The starting design is an 83-residue minibinder that lays its first strand and first helix against a helical face of a cytochrome c from Chitinophaga. Every structure and change in binding described here is predicted, not measured.

Target sequence: MSRLLLNTALAAMPFVLLAACHPGGKDKQALQARIDSLQEKVNAAYVPGTGEIMNNIIQPHHLKLWIAGSDENWVLADYELHLLSGGFKRIEKFHKGSPEAIALQMIYPEIDSVKEAINGQKKELFKKHFLLMTNTCNTCHHATNNPFVVIKVPDKEAFSNQQF

Starting binder: MRWEPYAQFLNKKGNLYSIFIPNLNDDDDDDDRYSVYVVRDDEDYDDASRVDSPDGGVVVSDDEGLDLAEAVAAILKVRAAAN

In silico complex, binder last:
Amino acid sequence: MSRLLLNTALAAMPFVLLAACHPGGKDKQALQARIDSLQEKVNAAYVPGTGEIMNNIIQPHHLKLWIAGSDENWVLADYELHLLSGGFKRIEKFHKGSPEAIALQMIYPEIDSVKEAINGQKKELFKKHFLLMTNTCNTCHHATNNPFVVIKVPDKEAFSNQQF
Amino acid sequence: MRWEPYAQFLNKKGNLYSIFIPNLNDDDDDDDRYSVYVVRDDEDYDDASRVDSPDGGVVVSDDEGLDLAEAVAAILKVRAAAN
């Protein structure tokens, strides 16, 4: 008479299912503690503002790029353009999805045109594309409601401690 | 009304393109909708006859009712196609 074996099998199944439904309790707590610790570090981390990146990275390299290209120091001009481009990429990194990060996408084709003039070692083409790039800076400032920030082609040398 | 291009670029052939965004010069309570006109300078023009309004050259793009991301994408699309 095998009826008793059926009841014993049914009673064992719920215990096995309960054990299988709980595999991550300790791992979930440890993972949550790691998330909380990383979140605290992220919350304490410094995030540069767009204006700070513009003033401290982009503006100095815009000026140095002009000096280097005008002096036909093409190796230095290429270096300064790379650092200028890096400033815009930092805005995208720290301010993804902002109006500033969207509008600045217009600058990259201008940077590419300046790069081509540097690679071709063509001073007058460099100056023309530098002016067009500078105009695009002002377009983005208008598009982000900062029309009072007007960038121009530099007319004064700075950085008396650097040879161009 | 005097138009000034908000941006300009050269293609690889040296053709000048002018970008007009008339809604950007009005900072009022309206939404941030944009109209974008991209105009190519005619090859028959010399430097003294550069385009200073949308009517002064060949219109290669004219889009209205764009948000900022759409306006930027439209400009980049025309620039990529210009070469």
């Amino acid at each position: 008479m095998s009826r008793l074996l059926l009841n014993t099998a049914l009673a064992a199944m719920p215990f096995v299912l309960l054990a299988a439904c709980h595999p991550g309790g300790k791992d979930k707590q440890a993972l949550q503690a790691r998330i909380d610790s990383l979140q605290e570090k992220v919350n304490a981390a410094y995030v540069p503002g767009t204006g700070e990146i513009m003033n401290n990275i982009i503006q100095p390299h815009h000026l140095k790029l002009w000096i280097a290209g005008s002096d036909e120091n093409w190796v230095l001009a290429d270096y300064e353009l790379h650092l200028l481009s890096g400033g815009f990429k930092r805005i995208e990194k720290f301010h993804k999805g902002s109006p500033e990060a969207i509008a600045l996408q217009m600058i990259y084709p201008e940077i590419d045109s300046v790069k081509e003039a540097i690679n071709g070692q063509k001073k007058e083409l460099f100056k023309k594309h530098f002016l067009l790039m500078t105009n695009t800076c002002n377009t983005c400032h208008h598009a982000t409601n900062n029309p009072f920030v007007v960038i121009k082609v530099p007319d004064k040398e700075a950085f008396s401690n650097q040879q161009f | 009304m005097r138009w000034e291009p908000y941006a300009q670029f050269l293609n690889k052939k040296g053709n000048l393109y002018s970008i007009f965004i008339p809604n950007l010069n009005d900072d009022d309570d309206d939404d941030d909708r944009y109209s974008v006109y991209v105009v190519r300078d005619d090859e028959d023009y010399d430097d003294a006859s550069r385009v200073d309004s949308p009517d002064g050259g060949v219109v290669v793009s004219d889009d209205e009712g764009l948000d900022l991301a759409e306006a930027v994408a439209a400009i980049l699309k025309v620039r990529a196609a210009a070469n």

On the binder's strand, Tyr6 makes a backbone hydrogen bond to target Thr139 and rests against Thr139 and His142. Binder Ala7 also meets Thr139, Leu10 lies against target Lys128, His129 and Leu132, and the loop residue Leu24 touches target His142 and Ala143. Along the binder's helix, Leu68, Val72 and Leu76 cover a largely nonpolar track from target Pro99 to Pro109. Binder Arg79 leans on Pro109, hydrogen-bonds to its backbone and to target Ser113, and forms a salt bridge with target Glu110. Throughout, residues numbered 99 and above are the target's, and the rest are the binder's.

In round 1, the Pro5→Thr + Arg50→Pro mutation boosts predicted affinity. Pro5, in a loop, has no lasting target contact, whereas Thr5 settles against Thr139 and His142. Position 50 stays out of the interface, and Ala69 gains contact with Ile102. The threonine is a plausible contributor, though neither swap is tested alone. Both carry forward.

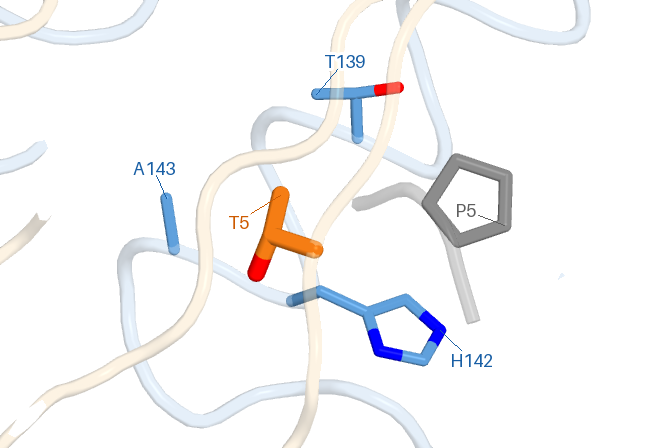
Pro5→Thr near target Thr139 and His142, the old binder laid onto the new pose, with the old side chain gray, the new one orange and target residues blue. Dashes in these pictures mark polar contacts in a single prediction; a bond that most other predictions lack is treated as absent in the text.

In round 2, grafting Glu4→Leu + Phe9→Lys + Arg79→Lys onto the best design so far greatly loosens its predicted grip. Beforehand, Glu4 and Phe9 only graze the target, while Arg79 engages Pro109 and Glu110. The variant cannot be placed reliably, so there are no new contacts to explain the loss.

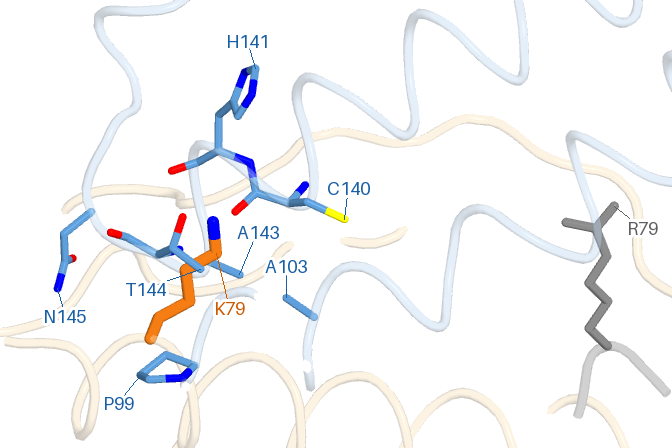
Arg79→Lys, laid onto the earlier design's pose, with target residues including Pro99, Ala103 and Ala143.

In round 3, the Ala7→Val + Leu76→Asn variant is impaired in predicted binding. Valine keeps alanine's contact with Thr139. Asparagine trades leucine's packing against Gln105 and Pro109 for a hydrogen bond to the Gln105 backbone, and Ala69 leaves Ile102. Thinner packing along the helix as a whole may be the cost.

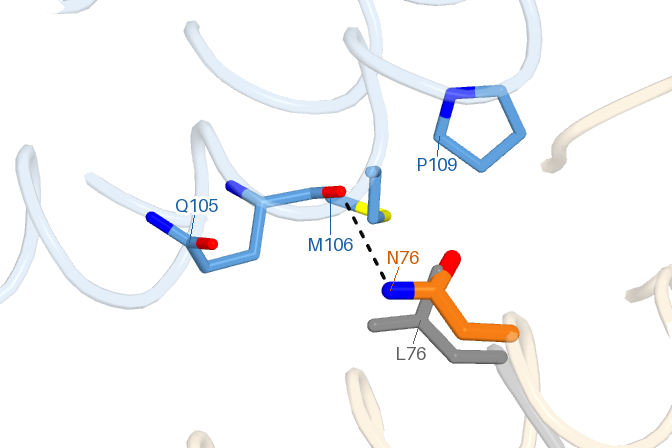
Leu76→Asn beside target Gln105, Met106 and Pro109.

What Leu76→Gln + Arg79→Tyr does to computed binding in round 4 is reduce it sharply. Both original side chains sit against Pro109, so one patch is disturbed from two sides. With no trustworthy pose, the effects of the swaps cannot be separated.

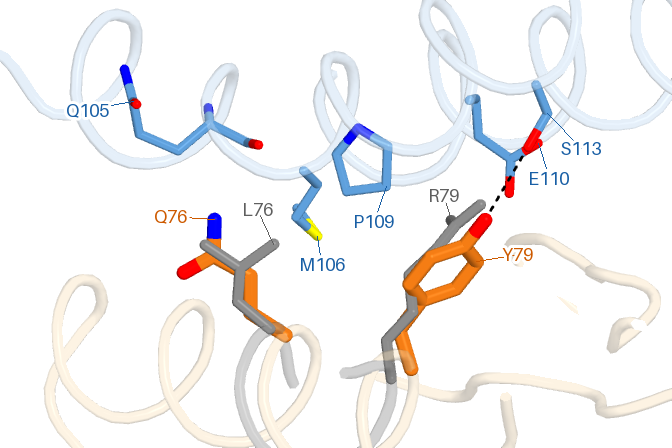
Leu76→Gln + Arg79→Tyr with target Gln105, Pro109 and Glu110.

In round 5, the Leu10→Asp + Arg79→Tyr mutation severely compromises predicted affinity, and no dependable arrangement emerges. Leu10 normally lies against Lys128 and His129, where a short, charged aspartate might be costly to shield from water. But tyrosine at 79 also features in the previous loss and could suffice.

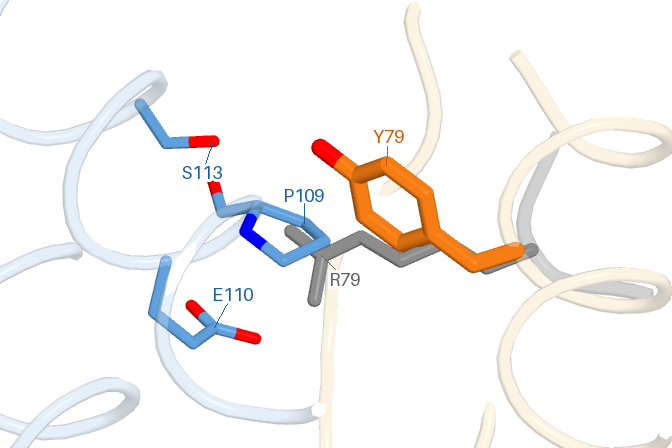
Arg79→Tyr, laid onto the earlier design's pose, near target Pro109, Glu110 and Ser113.

Round 6 adds Leu76→Phe + Arg79→Leu to the best design so far and greatly weakens its modelled grip. Both positions flank Pro109 beforehand, and the variant's placement is uncertain. Nonpolar character alone seems insufficient here, and shape may matter too.

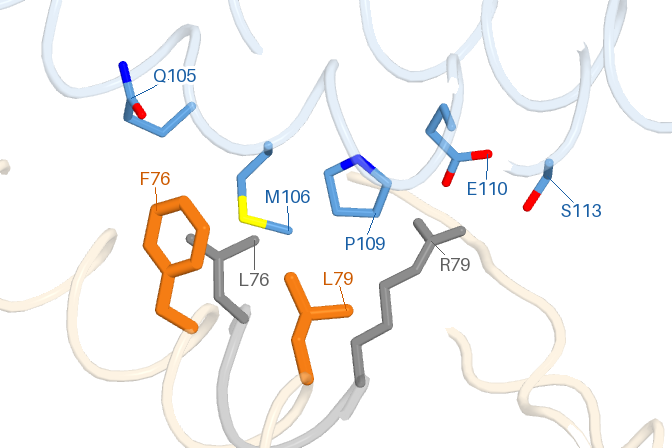
Leu76→Phe + Arg79→Leu with target Gln105, Pro109 and Glu110.

In round 7, the Gln8→Leu + Ile75→Glu + Arg79→Lys variant is badly impaired in computed binding. Gln8 only brushes the target, but Ile75 rests on Met106, a greasy partner ill suited to a carboxylate. That explanation is tentative, since the complex is unresolved and Lys79 also appears in round 2.

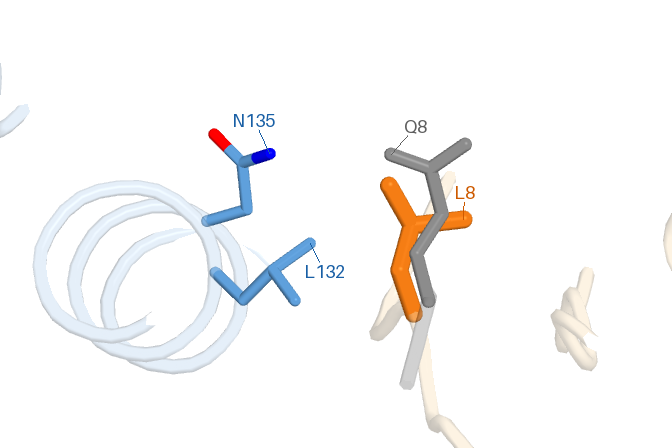
Gln8→Leu, laid onto the earlier design's pose, near target Leu132 and Asn135.

The effect of Ala7→Val + Ser35→Leu + Asp67→Thr in round 8 is to improve predicted binding. Valine, whose branched side chain suits a strand, reaches Thr136 as well as Thr139. Positions 35 and 67 have no persistent target contact before or after. Elsewhere, Glu4 settles on His142, Asp44 forms a salt bridge with Lys128, and Val72 leaves Ile102. Since valine also appears in round 3's loss, it cannot simply take the credit. All three swaps are kept.

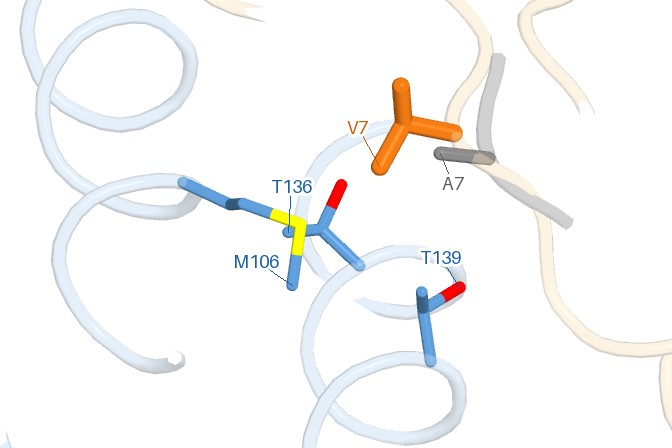
Ala7→Val with target Met106, Thr136 and Thr139.

In round 9, the Gln8→Met + Asp47→Leu mutation leaves predicted affinity about the same. Methionine skims the same residues as glutamine. Leu47 exchanges aspartate's contacts with Asn135 and Asn138, including a hydrogen bond to the latter, for nonpolar contact with Leu131. Tyr6 gains a backbone hydrogen bond to Asn135, while Arg79 loses its hydrogen bond to the Pro109 backbone. The trades appear to cancel, and neither swap is kept.

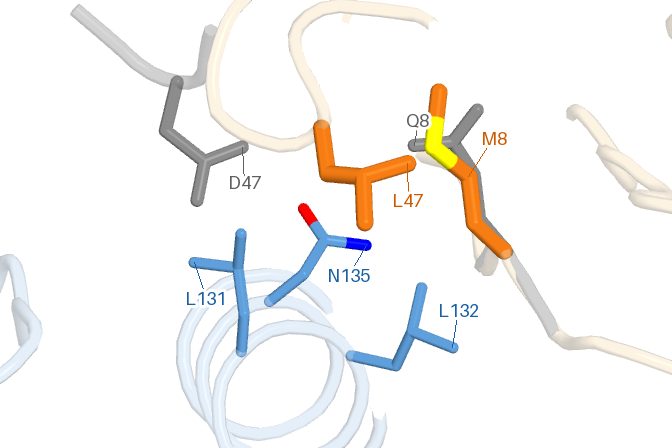
Gln8→Met + Asp47→Leu near target Leu131, Leu132 and Asn135, the old binder laid onto the new pose.

In round 10, grafting Glu4→Leu + Arg79→His onto the best design so far greatly loosens its expected grip. Leu4 keeps the contact with His142. His79 still touches Pro109 but lacks arginine's hydrogen bonds and salt bridge, and the Asp44 bridge to Lys128 also goes. Histidine's polar ring may fit poorly, though the contacts do not establish which change matters.

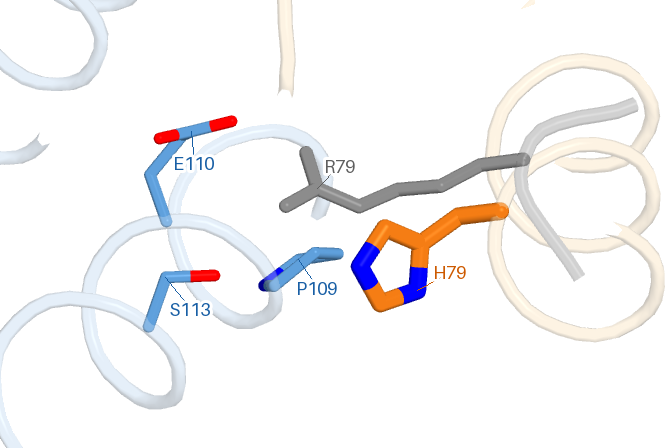
Arg79→His beside target Pro109, Glu110 and Ser113.

In round 11, the Gln8→Ile + Val72→Leu variant is strongly impaired in predicted binding and has no reliable pose. Gln8 is peripheral, whereas Val72 sits against Met106. A longer leucine might crowd that contact, but the swap at position 8 cannot be excluded.

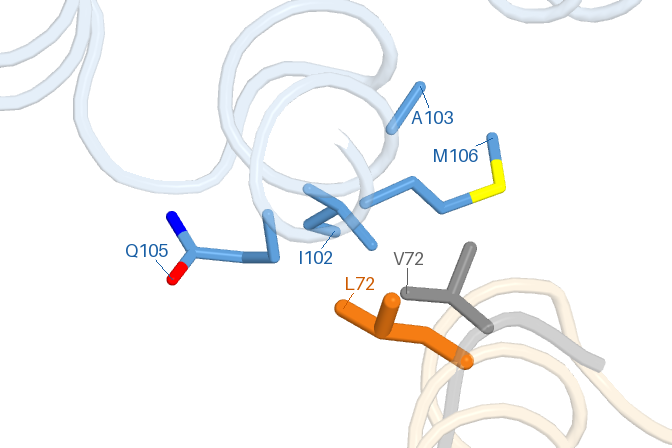
Val72→Leu with target Ile102, Gln105 and Met106.

What Tyr6→Phe + Leu76→Gln does to computed binding in round 12 is essentially nothing. Phe6 retains the backbone hydrogen bond to Thr139, which needs no tyrosine hydroxyl, and adds contact with Asn135. Gln76 gives up Pro109 for a hydrogen bond to the Gln105 backbone. Asp46 meets Leu131, and Arg79 loses its hydrogen bonds to Pro109 and Ser113, suggesting that these are dispensable. The swaps are set aside.

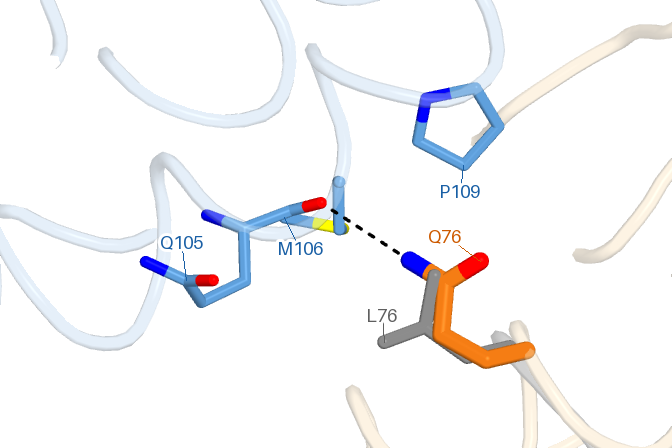
Leu76→Gln beside target Gln105, Met106 and Pro109.

In round 13, the Tyr6→Leu + Arg79→Tyr mutation severely compromises predicted affinity. Leucine could in principle keep the backbone bond to Thr139, but the placement is too uncertain to tell. Tyr79 has now fared badly with three different partners, which suggests that its bulky ring is unwelcome beside Pro109.

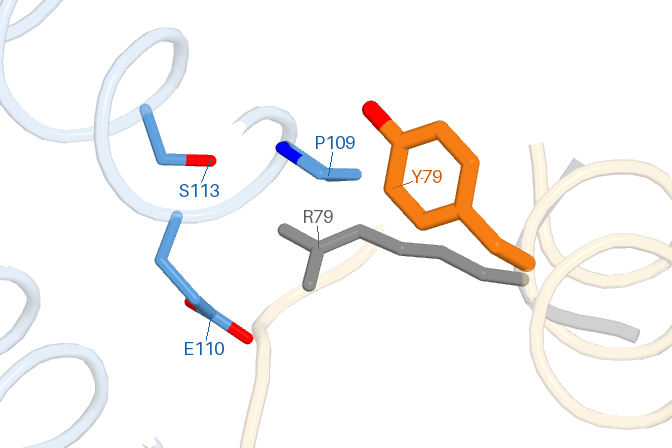
Arg79→Tyr, laid onto the earlier design's pose, with target Pro109, Glu110 and Ser113.

Round 14 grafts Val7→Asn + Asp47→Gln + Leu68→Tyr onto the best design so far and loosens its modelled grip. Asn7 gains hydrogen bonds to Thr136 and Thr139, but Gln47 lets go of Asn135 and Asn138. Tyr68 keeps Ile102 while leaving Pro99 for Ala103 and Ala143. The binder shifts, separating Glu4 from His142, Asp44 from Lys128 and Val72 from Met106. The new contacts apparently do not repay these losses.

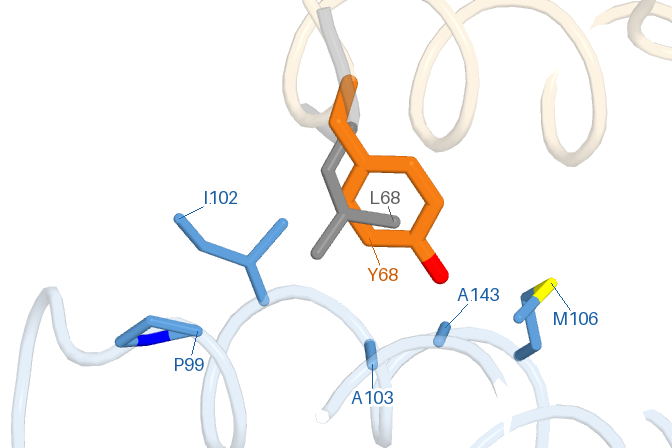
Leu68→Tyr among target Pro99, Ile102, Ala103 and Ala143.

In round 15, the Asn15→Glu + Arg79→Ile variant is improved in predicted binding. Position 15 holds no stable target contact in either form. Ile79 drops arginine's hydrogen bonds and salt bridge, keeping only the packing against Pro109. Meanwhile Phe9 reaches Pro109, Leu76 meets Gln105 and Lys12 forms a salt bridge with Glu116, although Val7 leaves Thr139. Arginine's polar contacts thus seem replaceable, perhaps because compact isoleucine lets its neighbors settle closer, though neither swap is isolated. Both are kept.

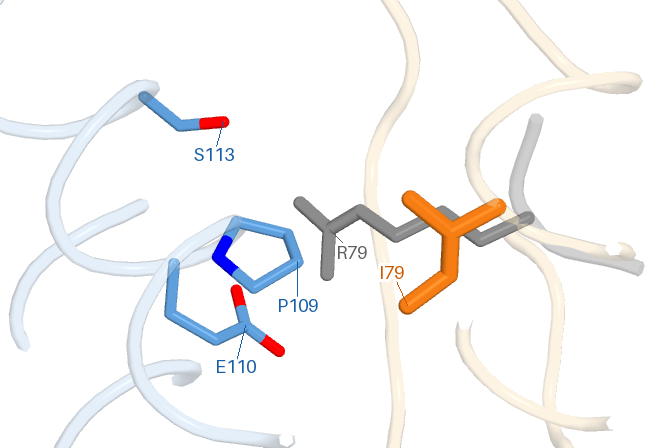
Arg79→Ile beside target Pro109, Glu110 and Ser113.

The round 15 variant is the best design overall, with a confidently modelled interface and far better predicted binding than the start. It carries Pro5→Thr + Ala7→Val + Asn15→Glu + Ser35→Leu + Arg50→Pro + Asp67→Thr + Arg79→Ile.

Final binder: MRWETYVQFLNKKGELYSIFIPNLNDDDDDDDRYLVYVVRDDEDYDDASPVDSPDGGVVVSDDEGLTLAEAVAAILKVIAAAN

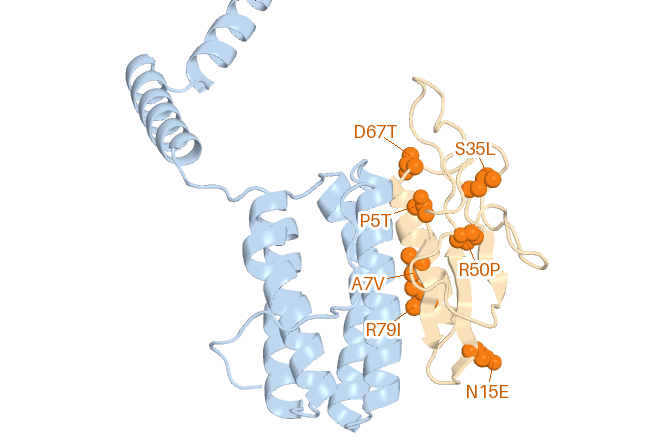
The whole final complex, target pale blue and binder pale orange, with side chains that differ from the start as orange spheres.

Against this target, the predictions favor a binder helix with well-fitted aliphatic side chains: Leu68 on target Pro99, Ala69 on Ile102, Val72 and Ile75 on Met106, and Leu76 and Ile79 around Pro109. On the strand, they favor a backbone hydrogen bond from position 6 to target Thr139, with tyrosine or phenylalanine both accepted. Nonpolar Val7, Phe9, Leu10 and, on the next strand, Leu16 cover target Met106, Pro109, His129 and Leu132 respectively. Charges sit well in the loops, where Lys12 pairs with target Glu116, Asp44 pairs with Lys128, and Glu4 rests on His142.

The predictions most consistently disfavor tyrosine at 79, and lysine, histidine and leucine there also accompany large losses. Charge at 9, 10 or 75 and extra bulk at 68, 72 or 76 are likewise worth avoiding, with the caution that each of these swaps is seen only in company with others.